The target is a MarR family winged helix-turn-helix transcriptional regulator from Nocardia.

Target sequence: MNETDRRALEIVLLEEEKSTTPGMLAERLGLTSAGVTIMLNRLEKQGYIVRSLHPTDRRRVIVMATEVADHRVRETVVPMIVETYKTLLSWYDSAELETIADFLTRVGELQRAHWQRLRDRAPYSKPEIPKMS

Starting binder: SKEKRDKDVVYLAMILANVALYKAAKNKSDKDRIKIIIKELGKVYKEEVGEGDYAEIIESLVKEVLNE

Backbone model:
Amino acid sequence: MNETDRRALEIVLLEEEKSTTPGMLAERLGLTSAGVTIMLNRLEKQGYIVRSLHPTDRRRVIVMATEVADHRVRETVVPMIVETYKTLLSWYDSAELETIADFLTRVGELQRAHWQRLRDRAPYSKPEIPKMS
Amino acid sequence: SKEKRDKDVVYLAMILANVALYKAAKNKSDKDRIKIIIKELGKVYKEEVGEGDYAEIIESLVKEVLNE
């Protein structure tokens, strides 16, 4: 599967139940109408997509990803996720992970407090930043 | 459990890192690819941890990215 084909499948899978049309794919991929047609014919032959009539405009075609396409993408992504997860667990013990969790939580709290002061339209003021023990 | 808590923390860190990569990506193609990764991370998190301490935050982050 070439790069353009893979990008097309990603777009269709991300749109889920939204109506993906050949025109939308042409625009987002920078392809001509003829180029999109060739691509869609190839993807359909490979079992990655199906085409059907648009639900509210029967003159238009919609493109949907098959279960084969979903499985293909998942087979690529999930092993990377698992490997990353296992690697991180091999680097840090539970105590270190708790410190990391505390850090991430405190970062989020400080940023939210800052944004809240700006949204309340108060005059500019220095954010309150808690000290670390 | 300790094992479940450790998984919870690691998945939170992975989600936050990928959200940062998504926001930093220069082009639509890279953004879409990172969206796919975040979508699958959300699914794997539900399968491996389920009702963790960060489940609400993770679900919110995944939904926010996928709706952009």
């Amino acid at each position: 599967m070439n790069e353009t084909d893979r990008r097309a499948l990603e777009i269709v899978l991300l749109e889920e139940e939204k109506s993906t049309t050949p025109g939308m794919l042409a625009e987002r991929l920078g392809l001509t109408s003829a180029g999109v047609t060739i691509m869609l014919n190839r993807l359909e032959k490979q079992g990655y997509i199906v085409r059907s009539l648009h639900p509210t405009d029967r003159r238009r075609v919609i493109v949907m990803a098959t279960e084969v396409a979903d499985h293909r993408v998942r087979e690529t992504v999930v092993p990377m996720i698992v490997e990353t997860y296992k690697t991180l667990l091999s680097w840090y013990d539970s105590a270190e992970l708790e410190t990391i969790a505390d850090f991430l939580t405190r970062v989020g709290e400080l940023q939210r407090a800052h944004w809240q002061r700006l949204r309340d339209r108060a005059p500019y003021s220095k954010p309150e930043i808690p000290k670390m023990s | 459990s300790k094992e479940k808590r450790d998984k919870d923390v690691v998945y939170l860190a992975m989600i936050l890192a990928n959200v940062a990569l998504y926001k930093a990506a220069k082009n639509k193609s890279d953004k879409d690819r990172i969206k796919i990764i975040i979508k699958e991370l959300g699914k794997v998190y539900k399968e491996e941890v389920g009702e963790g301490d960060y489940a609400e935050i993770i679900e919110s982050l995944v939904k926010e990215v996928l709706n952009e």

All structures and effects on binding here are computed, not measured.

## Trial 1

Predicted consequence of the binder mutation Arg33Ser: strengthened binding. Arg33 forms salt bridges with target Glu3 and Glu10, whereas serine hydrogen-bonds to Arg6 and Glu10. A small, neutral side chain may fit better among these mixed charges, even though binder Lys39 loses its salt bridge to Glu16. This variant becomes the template.

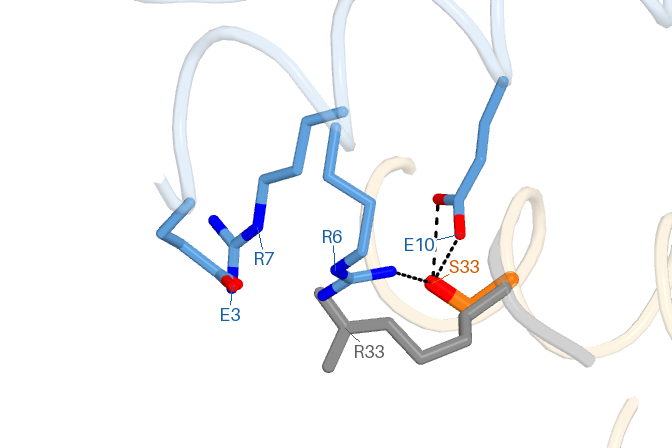
Arg33Ser near Glu3, Arg6, Arg7 and Glu10, with the old side chain gray, the new one orange and target residues blue. Each close-up shows one of several predicted models, with close polar atoms joined by dashes; the description keeps to bonds found in a majority of the models.

## Trial 2

With Asp32Glu + Ile37Met + Lys43Arg, binding is expected to fall far below the template's. Glu32 keeps the salt bridge to target Arg28, Met37 rests against Val77, Met80 and Ile81, and Arg43 pairs with Asp70. Losing the binder's Arg5 and Glu47 salt bridges, to Glu98 and Arg74, may outweigh these additions.

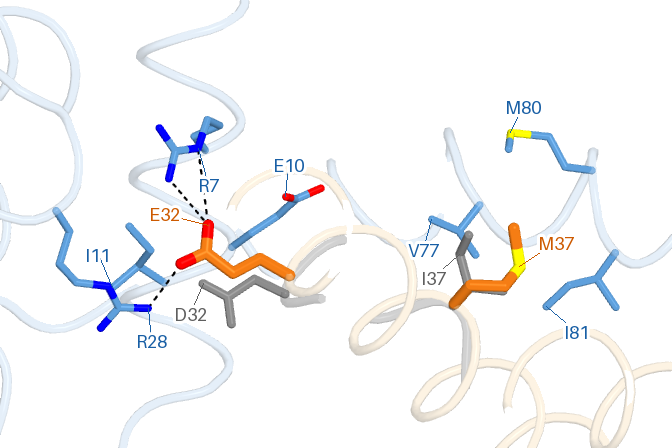
Asp32Glu and Ile37Met with target Arg28, Val77, Met80 and Ile81.

## Trial 3

Upon Lys7Trp + Ile36His + Glu47Asp, the complex is predicted to form far less readily. The variant cannot be placed reliably, so its contacts are unknown. The original residues meet target Tyr85, the Leu13/Leu14 patch and Arg74, respectively, and any of these interactions could suffer.

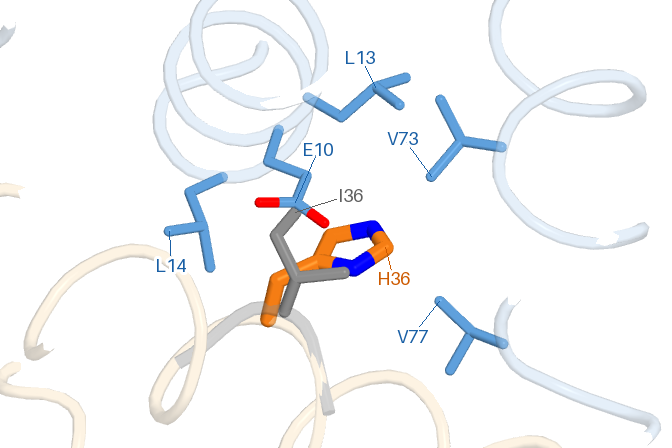
Ile36His near target Glu10, Leu13 and Leu14.

## Trial 4

Predicted consequence of Lys7Leu + Ala13Lys + Glu47Tyr: greatly weakened binding. Again, no dependable arrangement emerges. Lys13 would bring a charge near target Leu104, and Tyr47 cannot form a salt bridge with Arg74, but neither effect is isolated.

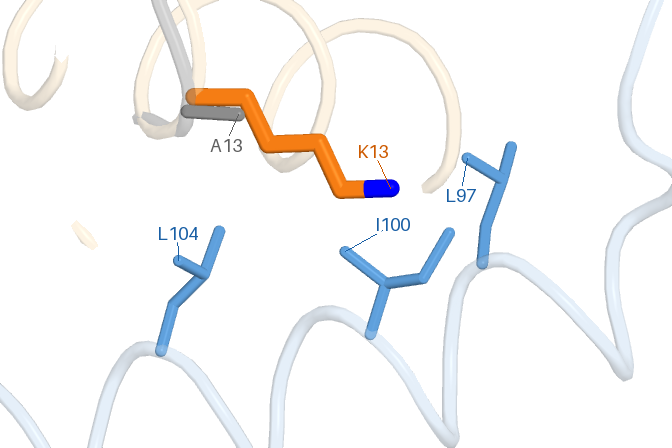
Ala13Lys laid onto the template's pose, near target Leu97, Ile100 and Leu104.

## Trial 5

For Lys23Ala + Asp32Ser + Lys35His, binding is expected to decrease sharply, and the binder's placement is uncertain. Lys23 has no lasting contact, while Asp32 and Lys35 both touch target Leu14. Serine removes the charge that pairs with target Arg28, one plausible cost.

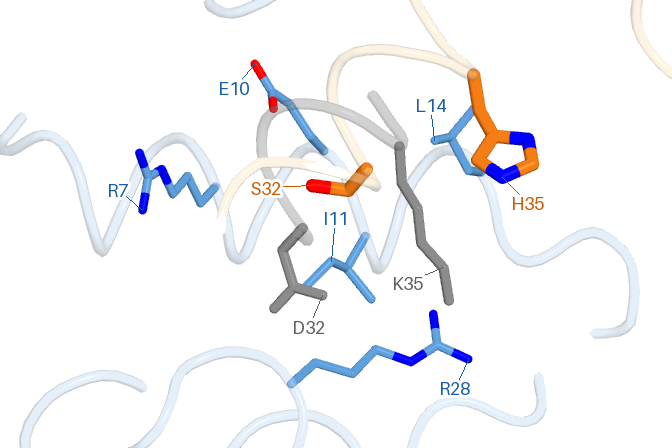
Asp32Ser and Lys35His near target Leu14 and Arg28.

## Trial 6

Upon Arg5Lys + Ser29Asn + Tyr54Leu, the modelled complex forms much less readily. Asn29 adds hydrogen bonds to target Arg28, and Leu54, in a loop, stays peripheral. However, Lys5 lacks arginine's salt bridge to Glu98, and binder Glu47 separates from Arg74. The same pairs break in trial 2, suggesting that they matter.

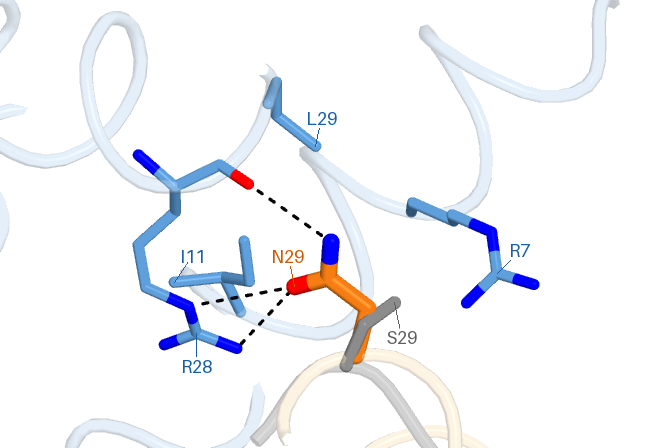
Ser29Asn near target Arg7 and Arg28.

## Trial 7

Predicted consequence of Ser29Glu + Leu61Glu + Leu66Phe: roughly preserved binding. Glu29 replaces a hydrogen bond to target Arg7 with a salt bridge, Phe66 settles against Leu14, and position 61 stays out of contact. The additions bring no clear benefit, and the template stays.

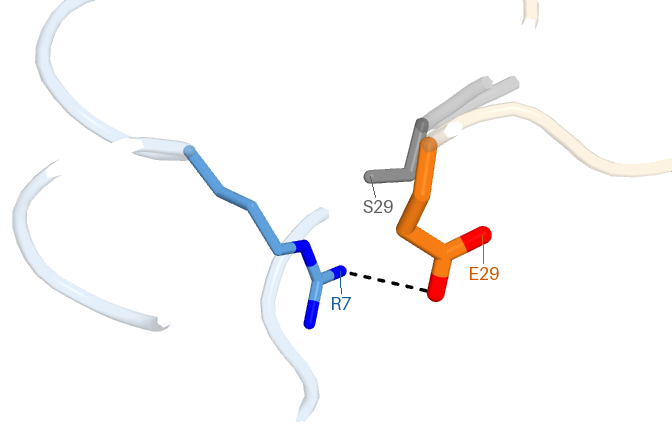
Ser29Glu beside target Arg7.

## Trial 8

Once Asp6Ile + Glu40Asp + Glu47Asn is considered, expected binding drops steeply. Ile6 cannot keep aspartate's hydrogen bond to target Ser94. Both salt bridges to target Arg74 also vanish, probably because Asp40 is too short and Asn47 is uncharged.

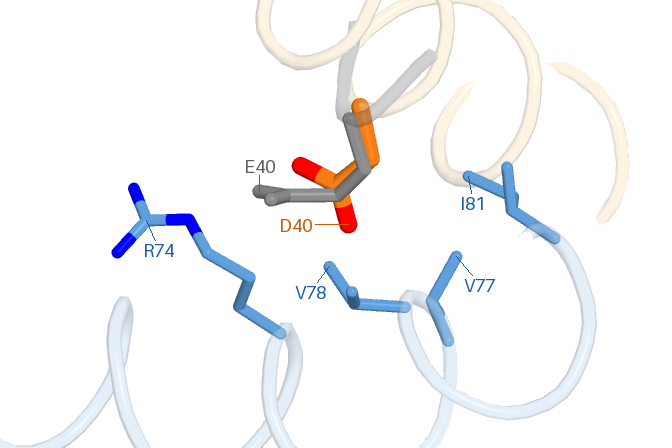
Glu40Asp near target Arg74 and Val77.

## Trial 9

Upon Val9Thr + Ala13Ile + Lys43Arg, the complex is predicted to form more readily. In the first helix, Thr9 keeps valine's contact with target Leu97 and adds a hydrogen bond to Glu98, as does binder Tyr54. Where Ala13 only grazes Leu104, isoleucine nestles against Leu97, Ile100 and Ala101, plausibly filling a hydrophobic gap. Arg43 pairs with target Asp70. Credit cannot be divided here, and all three mutations enter the template.

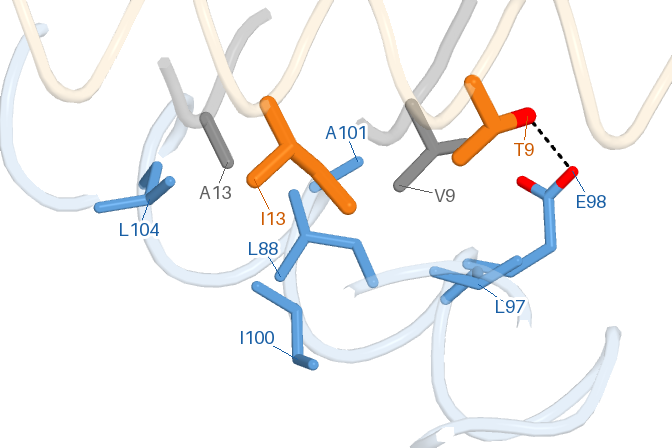
Val9Thr and Ala13Ile with target Leu97, Glu98, Ile100 and Ala101.

## Trial 10

Predicted consequence of Val10Ala: essentially unchanged binding. Valine touches target Tyr85, Leu88, Leu89 and Leu97, while alanine retains only Tyr85. Those leucine contacts appear dispensable. The template keeps valine.

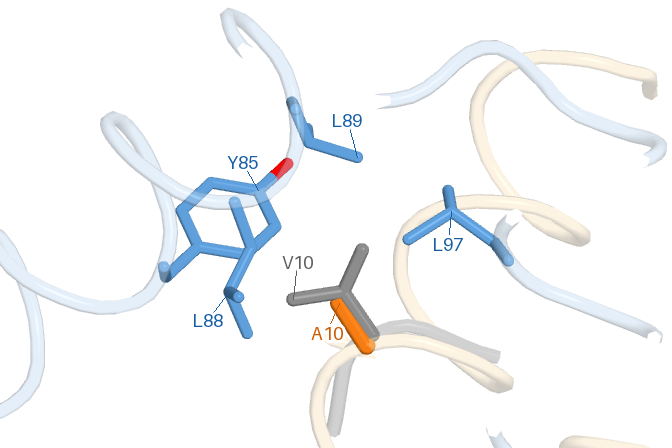
Val10Ala near target Tyr85, Leu88, Leu89 and Leu97.

## Trial 11

With Lys7His + Ile37Asn + Leu41Val, binding is expected to stay level with the template. His7 adds a hydrogen bond to target Tyr85, Asn37 gives up isoleucine's contact with Met80, and Val41 still meets Ile81. The changes may offset each other, and none is kept.

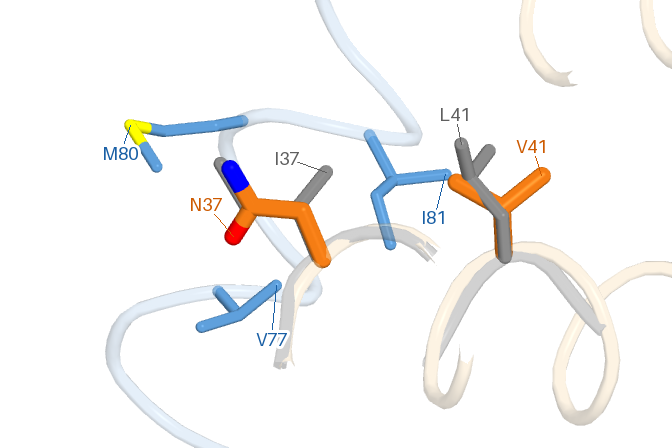
Ile37Asn and Leu41Val near target Val77, Met80 and Ile81.

## Trial 12

Upon Ile13Tyr, the modelled complex forms far less readily. Tyrosine keeps isoleucine's contacts, reaches target Leu104 and hydrogen-bonds to the backbone of Leu97 and Ala101. Yet binder Thr9 and Tyr54 lose their hydrogen bonds to Glu98, suggesting that the ring is too bulky and displaces its neighbors.

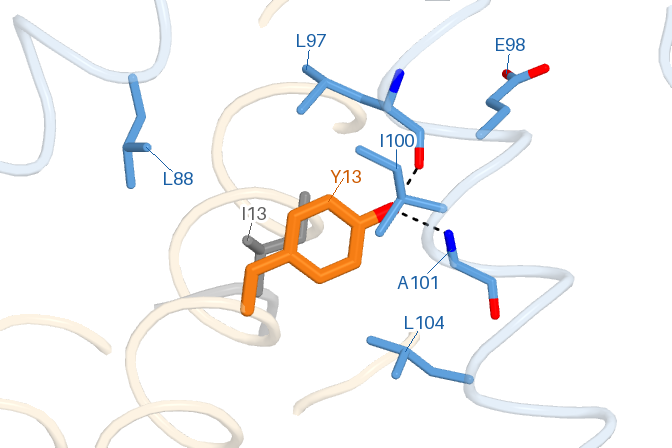
Ile13Tyr among target Leu97, Glu98, Ile100, Ala101 and Leu104.

## Trial 13

Predicted consequence of Lys2Arg + Met14Leu + Asp32Glu: much weaker binding. Positions 2 and 32 keep their contacts. Branched Leu14 touches target Thr84 and Leu88 but loses methionine's contacts with Ile81 and Tyr85, and binder Tyr54 releases Glu98. Poorer packing may contribute, although Asp32Glu also accompanies the drop in trial 2.

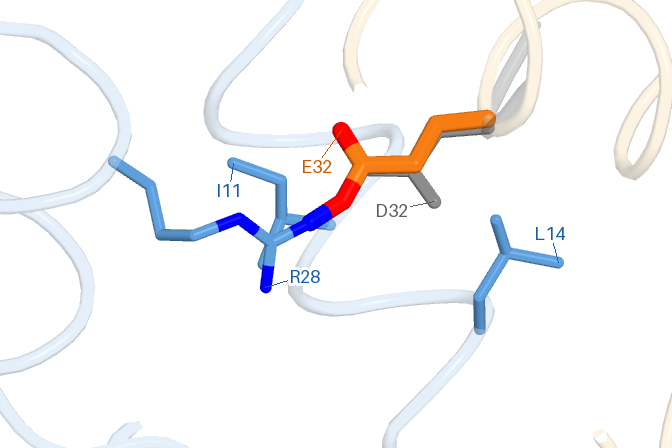
Asp32Glu near target Ile11, Leu14 and Arg28.

## Trial 14

For Lys2Gln + Lys28Glu + Ile57Lys, binding is expected to increase over the template. Gln2 hydrogen-bonds to target Ser94, which lysine only brushes. Glu28 removes a positive charge beside target Arg28, probably easing repulsion without forming a salt bridge. In the third helix, Lys57 makes a new hydrogen bond to target Thr105, and binder Glu64 pairs with Arg112. The mutations are carried forward together, their separate effects unknown.

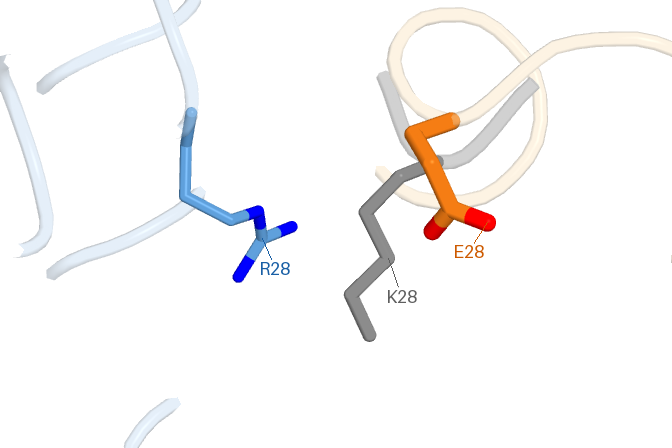
Lys28Glu beside target Arg28.

## Trial 15

Upon Leu16Phe, the complex is predicted to form less readily. The ring keeps leucine's contact with target Leu104 and adds Thr105, but binder Asp6 leaves Leu97 and Ser33 loses its hydrogen bond to Arg6. The extra bulk may shift the binder.

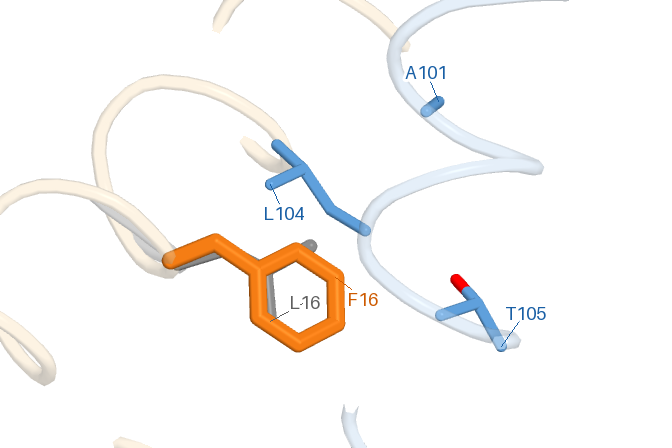
Leu16Phe near target Ala101, Leu104 and Thr105.

## Trial 16

Predicted consequence of Arg43Lys: about the same binding. Lysine keeps the salt bridge to target Asp70 while shedding both contact and repulsion with Arg74. Arginine stays in the template, but the gain in trial 9 now seems more likely to come from positions 9 and 13.

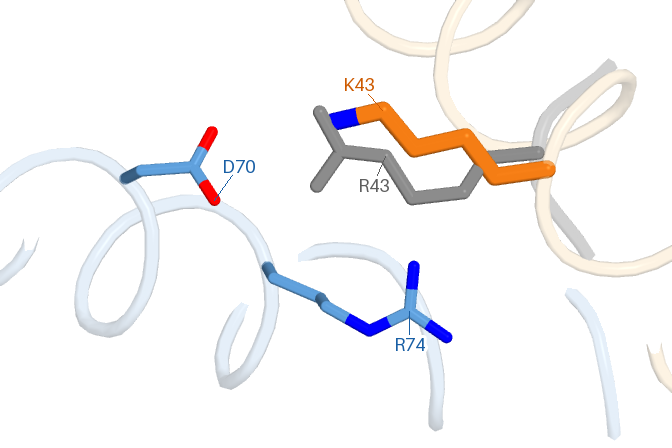
Arg43Lys near target Asp70 and Arg74.

## Trial 17

With Tyr11Phe + Ile37Ala + Leu41Gly, expected binding holds roughly steady. Ala37 and Gly41 largely withdraw from target Met80 and Ile81. Phe11 keeps Tyr85 and gains Ile81, while binder Glu48 hydrogen-bonds to Tyr85, perhaps compensating. The template is unchanged.

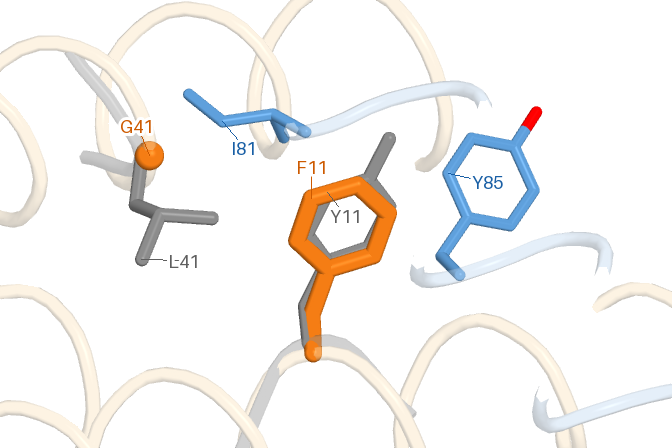
Tyr11Phe and Leu41Gly near target Ile81 and Tyr85.

## Trial 18

Upon Ala17Phe + Lys39Arg + Glu40Arg, the modelled complex forms less readily. Position 17 still only skims target Leu104, and position 39 keeps its hydrogen bond to the Leu13 backbone. Arg40 gains Asp70, Val78 and Ile81, but turns glutamate's attraction to target Arg74 into repulsion, the likeliest cost.

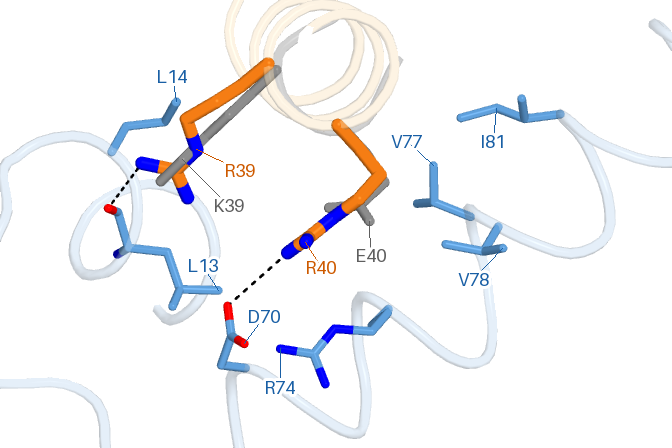
Glu40Arg and Lys39Arg near target Leu13, Asp70 and Arg74.

## What the predictions favor

The best design is that of trial 14, carrying Lys2Gln + Val9Thr + Ala13Ile + Lys28Glu + Arg33Ser + Lys43Arg + Ile57Lys. Its interface is modelled with confidence, and it is predicted to bind far better than the starting binder.

Final binder: SQEKRDKDTVYLIMILANVALYKAAKNESDKDSIKIIIKELGRVYKEEVGEGDYAEKIESLVKEVLNE

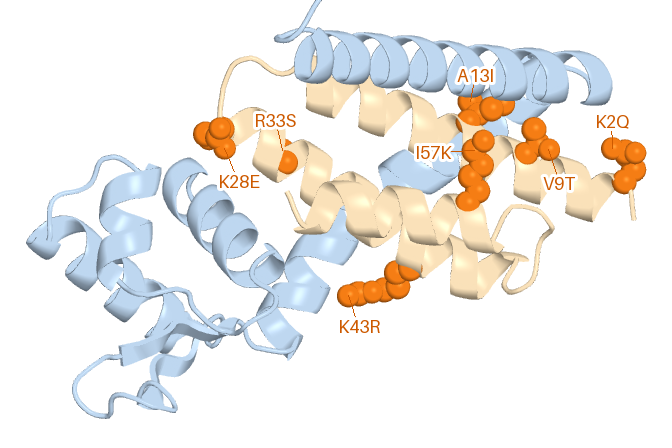
The final complex, with the target pale blue, the binder pale orange and side chains that differ from the start as orange spheres.

Along the binder's first helix, the predictions favor moderate hydrophobic side chains: Ile13 against target Leu97, Ile100 and Ala101, Leu16 against Leu104, and probably Met14 against Thr84 and Tyr85. Aromatic rings at 13 or 16 are best avoided, despite their added contacts. The better designs also offer hydrogen bonds to target Ser94, Glu98 and Thr105, through Gln2, Asp6, Thr9, Tyr54 and Lys57.

On the second helix, the predictions favor small, polar Ser33 near target Arg6 and Glu10, and acidic partners for the target's arginines: Glu40 and Glu47 for Arg74, and Asp32 for Arg28. Every variant altering these acids fares worse, though always with other mutations present. Positive charge at 28 or 40 appears unhelpful, while either lysine or arginine at 43 can pair with target Asp70. Position 10 tolerates a smaller side chain, as do 37 and 41 in the combinations tried.